Scientist: The starting design is an antibody Fv against a T9SS type A sorting domain-containing protein from a Saprospiraceae bacterium.

Target: MISFNSHQNFIKIEIFPNPAKENFVINVLDYNAEKMHLELFNLTGKRILIQRLFEGSNGIELGSVSSGVFVVKIFEQGRLVKSEKLIRL

Starting design: VH: EVQLQQSGPELVKPGASVKISCKASGYNFTVNYINWVKQSHGKSLEWIGDIPIFNDKPSYNQKFKARATLTVDKSSSTAYMELRSLTSEDSAVYYCVKNQIYGILLGGTPVWGTGTTVTVSS VL: DIVMTQSPASLAVSLGQRATISCRASKSVYEYGYNFLHWYQQKPGQPPKLLIYLASNLQSGVPVRFSGSGSGTDFTLNIHPVEEEDVATYYCQHHGFDHSTFGSGTKLEIK

Predicted complex (target, then binder):
């Protein structure tokens, strides 16, 4: 298979565990992590966390975040590339 | 309570090296960042670099990149900053800092270490 | 690298009046929908204390008489009304994803 897209269309992002307890991991499996970041939102749409993401494993601490449902949004160079629900136990 | 306890003051000669420790407690060290900041006597603040503990791949201010090394020991929850080839301009207070803005919860409070005074004396 | 130019270097203000401190970046710090510009207060013998993050957001526990404004390259910290406990040095900081730079500081005094 031949691809015309060098990196953005092949960025594989894994988010686990979900549900999460005190932390979770975002795995970025492509070579563009230097320009990526995460934003975590509660269900009212309030942003509660911003974190830079690197290629490979990225630990995300939720210790002071209360239990509930959140939205994880992942951006590359300011463009939204993934949005997922996260359940915090 | 989150605490960053730094090693004590250092008096060193020009050309020597210093290695400063920063022992963290009260939070999950391995999923966080540690930043290092230099403050010349009562004056400017300079960022030296950061180290994301979870991937152990430091980033450096170019001014310090040739002379500084950031490392961590996860088992002891301790971060280290080594600065080599010291001159009198390196005399300063050095801080480790947990949770800068883009690696912390919004509205969270960054925690600064106790500070380590380095005096380079000929 | 981005240079942060802070003015004035020192400022004397009467109690109850307004203190205005400026910070100018050599190029825009607006990135990914945010202004990566922060304000710190430092009293002698203490580490810096965060006041304002991402240009205009008040840090928890900081009195509302502190406020931040601006976007792109030009930013302002306002203190109104000024109180005796506000005697300190104030720093702006740009902290992007791969570099951080501080302003040279503004010393606030009560006249």
């Amino acid at each position: 298979m031949i691809s015309f897209n060098s990196h953005q269309n092949f960025i594989k992002i894994e988010i686990f565990p979900n549900p999460a307890k005190e932390n979770f991991v975002i795995n970025v499996l492509d070579y563009n992590a230097e320009k990526m970041h995460l934003e975590l939102f509660n269900l009212t749409g309030k942003r509660i966390l911003i974190q830079r993401l690197f290629e490979g494993s990225n630990g995300i601490e939720l210790g002071s975040v209360s239990s509930g449902v959140f939205v994880v949004k992942i951006f590359e160079q300011g463009r939204l590339v993934k949005s997922e629900k996260l359940i915090r136990l | 309570e989150v605490q960053l306890q730094q090693s004590g003051p250092e008096l060193v000669k020009p050309g020597a090296s210093v290695k400063i420790s920063c022992k963290a407690s009260g939070y999950n060290f391995t999923v966080n960042y540690i930043n290092w900041v230099k403050q010349s006597h009562g004056k400017s603040l300079e960022w030296i670099g950061d180290i994301p503990i979870f991937n152990d791949k430091p980033s450096y201010n170019q001014k310090f990149k040739a002379r500084a090394t950031l490392t961590v020991d996860k088992s002891s929850s301790t971060a280290y900053m080594e600065l080599r080839s010291l001159t009198s301009e390196d005399s300063a207070v050095y801080y480790c800092v947990k949770n800068q803005i883009y690696g912390i919860l919004l509205g969270g409070t960054p925690v600064w270490g106790t500070g380590t005074t380095v005096t380079v004396s000929s | 690298d981005i240079v942060m130019t802070q003015s004035p270097a020192s400022l004397a203000v009467s109690l109850g009046q307004r203190a205005t401190i400026s910070c100018r970046a050599s190029k825009s710090v607006y990135e990914y929908g945010y202004n990566f510009l922060h304000w710190y207060q430092q009293k002698p013998g203490q580490p810096p204390k965060l006041l304002i993050y991402l240009a205009s957001n008040l840090q928890s526990g900081v009195p509302v008489r502190f406020s931040g404004s601006g976007s792109g390259t030009d930013f302002t910290l306002n203190i109104h009304p000024v109180e005796e406990e506000d005697v300190a040095t104030y720093y702006c900081q740009h902290h992007g994803f791969d570099h951080s730079t501080f302003g040279s500081g503004t010393k606030l005094e009560i006249k």

With each chain numbered sequentially, how does it sit?

Colleague: Mostly across the target's strands. Heavy Asn32 hydrogen-bonds to target Glu61, heavy Tyr33 and Pro52 rest on target Phe54, and heavy CDR3 covers target Ile48, Leu49 and Arg52. The light chain meets target His37, Arg47 and Arg52. All structures and binding outcomes here are computed, not measured.

Scientist: Suppose the first step swaps in heavy L105T. Is that an upgrade?

Colleague: More of a wash, by prediction. Leucine lies against target Leu49 and the shorter threonine hardly reaches it, so that contact seems dispensable.

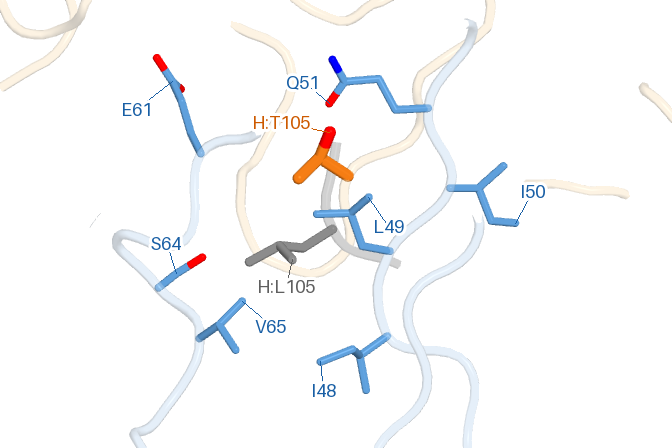
Heavy L105T near target Ile48 and Leu49, with the old side chain gray, the new one orange and target residues blue. The close-ups each come from a single predicted structure, whose polar contacts are dashed; the text counts only contacts that most of the models share.

Scientist: How does heavy L105Y compare with the starting design?

Colleague: It is predicted to bind about as well. The bulkier tyrosine gives up target Leu49 and finds no stable partner, again suggesting a tolerant position. Leucine stays.

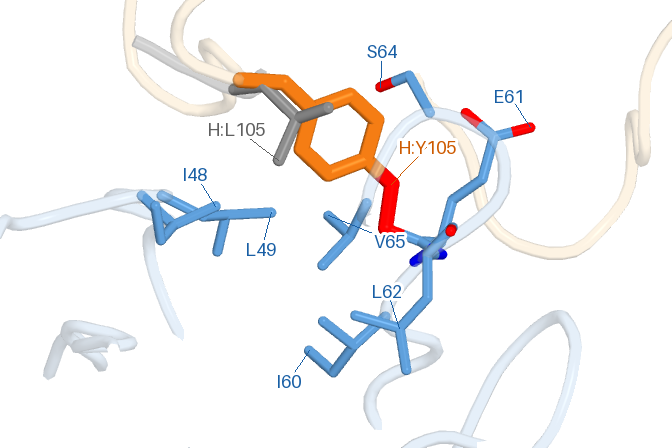
Heavy L105Y near target Leu49 and Glu61.

Scientist: Are heavy P52L and Y102S together likely to be harmful?

Colleague: Yes, predicted binding weakens. Heavy Leu52 still meets target Phe54, while heavy Ser102 replaces ring packing on target Arg52 with a hydrogen bond. That may be a poor trade, but either change could be responsible.

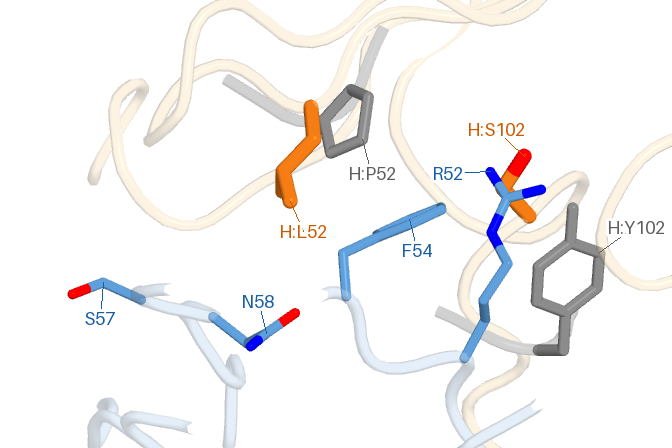
Heavy P52L and Y102S by target Arg52 and Phe54, with the old binder overlaid on the new pose.

Scientist: Gain, loss or no change from heavy Y33W with G103A?

Colleague: A predicted gain, making this the best design so far. Tryptophan offers target Phe54 a broader ring. Heavy Gly103 only grazes target Ile50 and Gln51, and alanine has no lasting contact, but light Tyr32 and Phe97 now reach target Ile50. Better hydrophobic packing may explain it, though neither change is isolated.

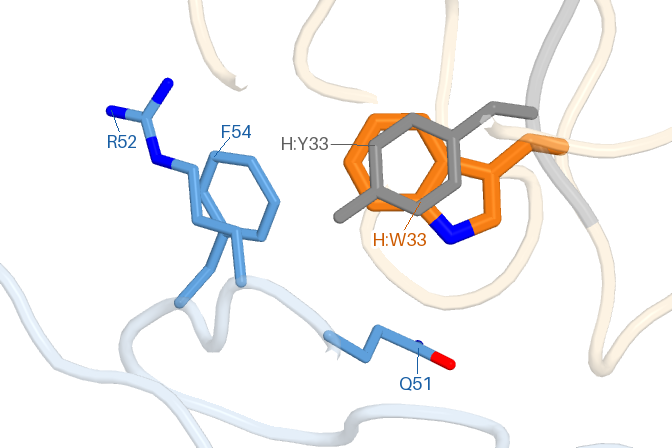
Heavy Y33W beside target Gln51, Arg52 and Phe54.

Scientist: Building on that pair, would heavy N99D be an upgrade?

Colleague: No, a predicted downgrade. Neither side chain holds on to the target, and neighboring contacts shift both ways, so the cause is unclear. A new negative charge near target Glu61 may be unwelcome.

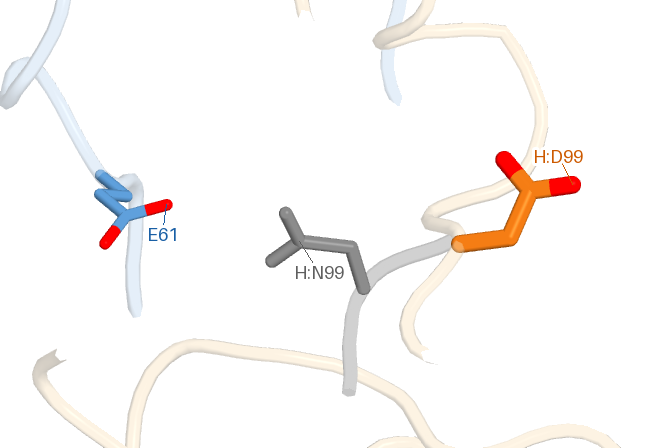
Heavy N99D and target Glu61.

Scientist: How does heavy L105F with light Y34I compare with the best design so far?

Colleague: Predicted binding is much the same. Heavy Phe105 keeps target Leu49 but exchanges Ile48 and Ile50 for Glu61. Light Ile34 keeps target Arg47 and adds Ile50. The packing seems merely redistributed, and neither change is kept.

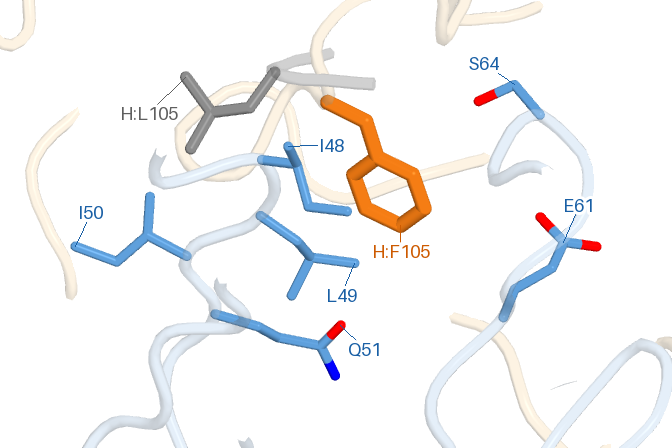
Heavy L105F near target Ile48, Leu49, Ile50 and Glu61.

Scientist: Is heavy N55D with G108D likely to hurt?

Colleague: Yes, badly, in the prediction, and no reliable pose emerges. Beforehand, heavy Asn55 touches target Phe54 and heavy Gly108 has no regular partner. The added acids might repel target glutamates such as Glu55, but that is conjecture.

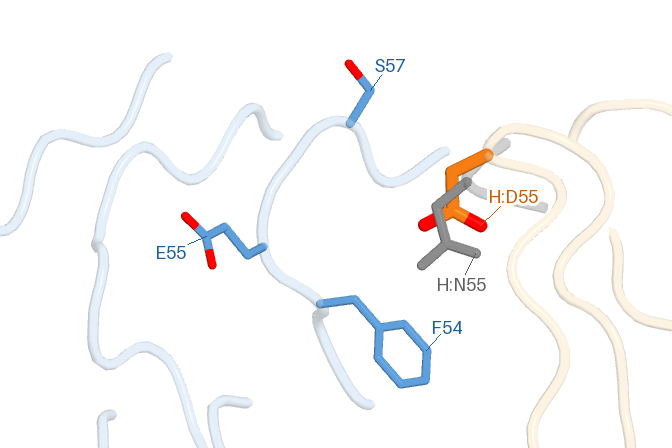
Heavy N55D near target Phe54, Glu55 and Ser57.

Scientist: Gain, loss or no change from heavy N32I?

Colleague: A predicted loss. Asparagine donates a hydrogen bond to target Glu61, whereas isoleucine cannot and only brushes it. New polar contacts with target Glu55 apparently don't compensate.

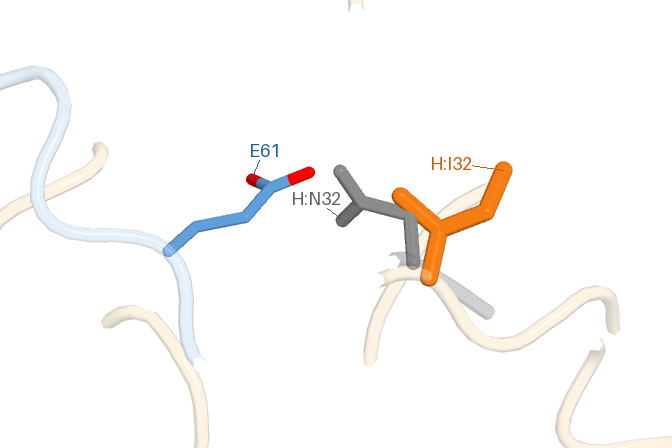
Heavy N32I and target Glu61.

Scientist: Suppose heavy N32R and L105F go in together. An upgrade?

Colleague: No, a large predicted downgrade, even though arginine replaces the hydrogen bond to target Glu61 with a salt bridge. Heavy Phe105 keeps target Ile48 but loses Leu49 and Ile50, and heavy Val31 leaves target Asn23. The long arginine may be displacing the loops, though this step can't separate the changes.

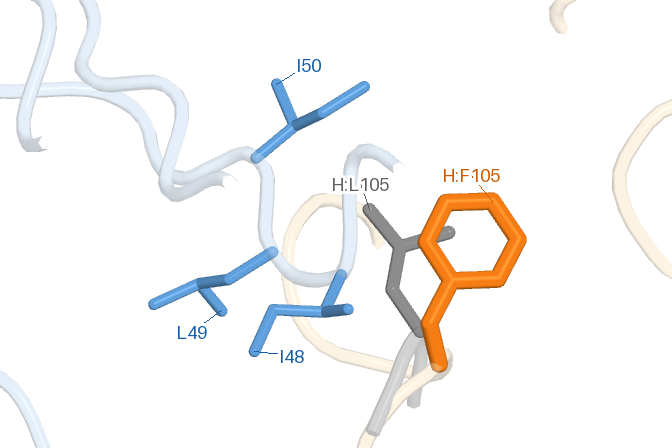
Heavy L105F beside target Ile48, Leu49 and Ile50.

Scientist: How does heavy G108A compare?

Colleague: It is expected to bind like the best design so far. Neither residue engages the target consistently, so a methyl group seems harmless here. Glycine stays.

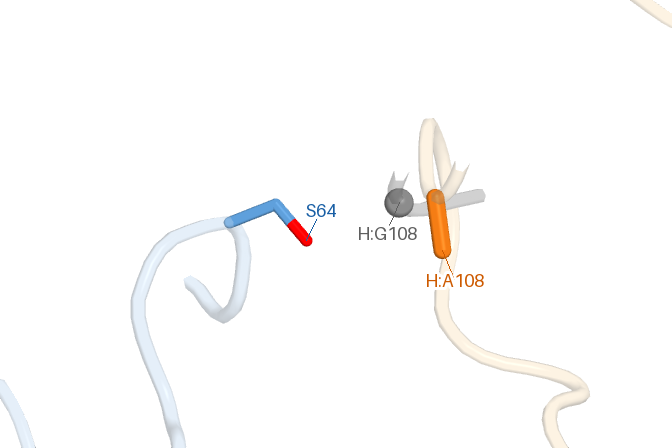
Heavy G108A and target Ser64.

Scientist: Is heavy K98R with light F97L likely to be harmful?

Colleague: Yes, the prediction is weaker binding. Heavy Lys98 forms a salt bridge with target Glu61, which arginine loses despite its matching charge. Light Leu97 keeps target His37 and Ile50 but lacks the ring's reach to Gln51 and Arg52. Either loss could matter.

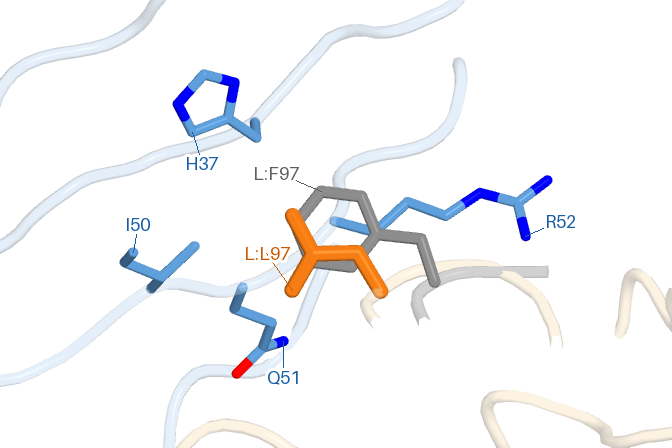
Light F97L among target His37, Ile50, Gln51 and Arg52.

Scientist: Gain, loss or no change from heavy N32R alone?

Colleague: A large predicted loss, with no trustworthy pose. Arginine can therefore account for the earlier drop without heavy L105F. With isoleucine also faring poorly, the spot beside target Glu61 seems to need a compact hydrogen-bond donor.

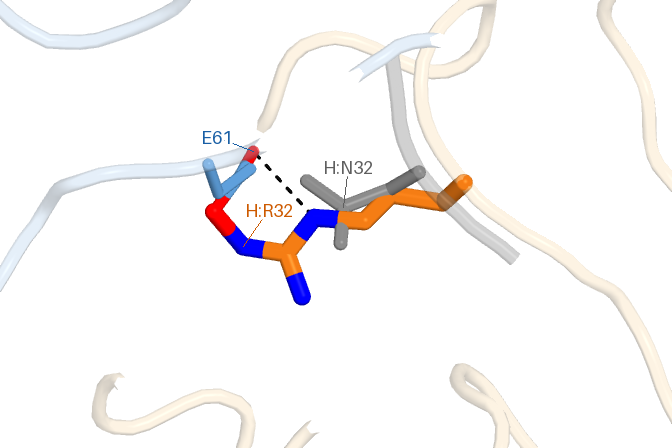
Heavy N32R and target Glu61.

Scientist: Would heavy F54M be an upgrade?

Colleague: Yes, a predicted upgrade, and it becomes the best design so far. The ring lies on target Phe54, Asn58 and Gly59. Methionine leaves target Phe54, keeps the others and adds Val25 and Ser57, while heavy Asn55 gains a hydrogen bond to the backbone of target Glu55. A flexible hydrophobic chain probably follows these strands better.

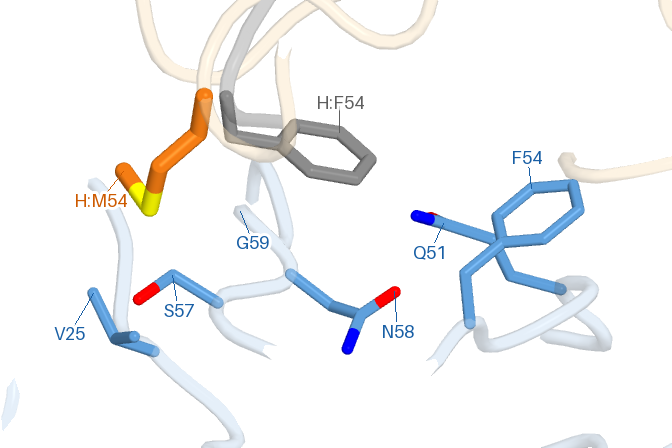
Heavy F54M near target Val25, Phe54, Ser57, Asn58 and Gly59.

Scientist: From there, how does heavy M54Q compare?

Colleague: It is predicted to bind far more weakly. Glutamine retains only target Ser57, losing Val25, Asn58 and Gly59. It is about methionine's length, so its polar tip is the likely problem. Methionine stays.

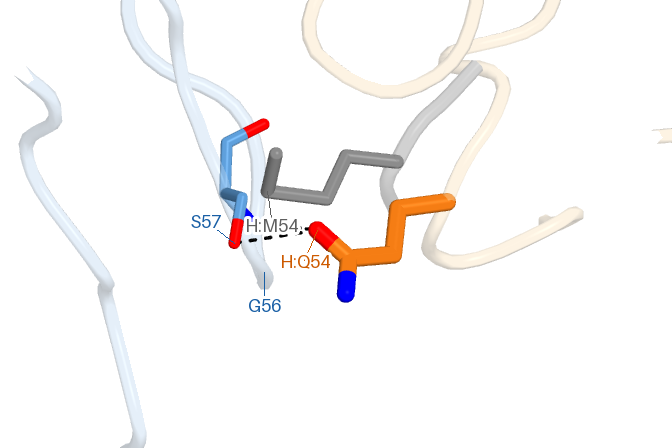
Heavy M54Q by target Gly56 and Ser57, with the old binder overlaid on the new pose.

Scientist: Are heavy P52M and K57H likely to do harm?

Colleague: No, they are predicted to help, and both are kept. Methionine preserves proline's contact with target Phe54 and extends to Asn58. Heavy Lys57 scarcely meets target Glu55, whereas histidine settles against target Phe54. Enclosing that ring more fully may be the benefit, though the credit can't be divided.

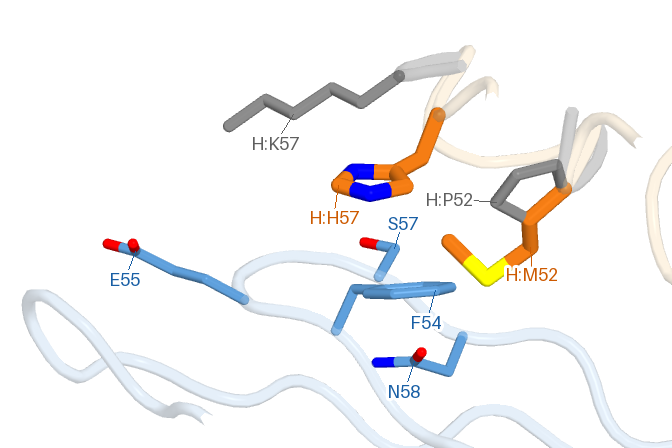
Heavy P52M and K57H around target Phe54, Glu55 and Asn58.

Scientist: Which design is best overall?

Colleague: That one, carrying heavy Y33W, P52M, F54M, K57H and G103A. Its modelled interface is confident, and it is predicted to bind far better than the start.

Final design: VH: EVQLQQSGPELVKPGASVKISCKASGYNFTVNWINWVKQSHGKSLEWIGDIMIMNDHPSYNQKFKARATLTVDKSSSTAYMELRSLTSEDSAVYYCVKNQIYAILLGGTPVWGTGTTVTVSS VL: DIVMTQSPASLAVSLGQRATISCRASKSVYEYGYNFLHWYQQKPGQPPKLLIYLASNLQSGVPVRFSGSGSGTDFTLNIHPVEEEDVATYYCQHHGFDHSTFGSGTKLEIK

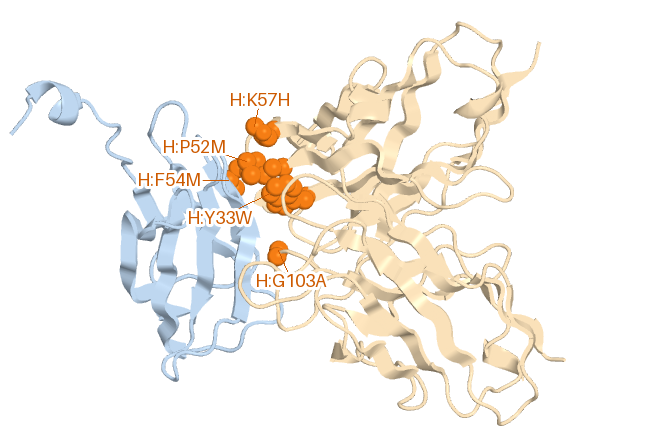
The final complex, with the target pale blue, the binder pale orange and side chains differing from the start as orange spheres.

Scientist: So what does this target want from a binder?

Colleague: The predictions favor surrounding target Phe54 with rings and flexible hydrophobic chains, here heavy Trp33, His57 and Met52, and laying heavy Met54 across target Val25 and Ser57 to Gly59. Target Glu61 is best served by compact heavy Asn32, with heavy Lys98 supplying a salt bridge. Aromatic light Phe97 covers target His37 and Ile50 to Arg52. Heavy position 105 tolerates varied side chains, perhaps because it can pair with target Ile48 through its backbone, as in the final model.

The predictions argue against arginine or isoleucine at heavy 32, glutamine at heavy 54 and aspartate at heavy 99. Judging only from paired changes, they also discourage acids at heavy 55 and 108, arginine at heavy 98, and removing the rings at heavy 102 and light 97.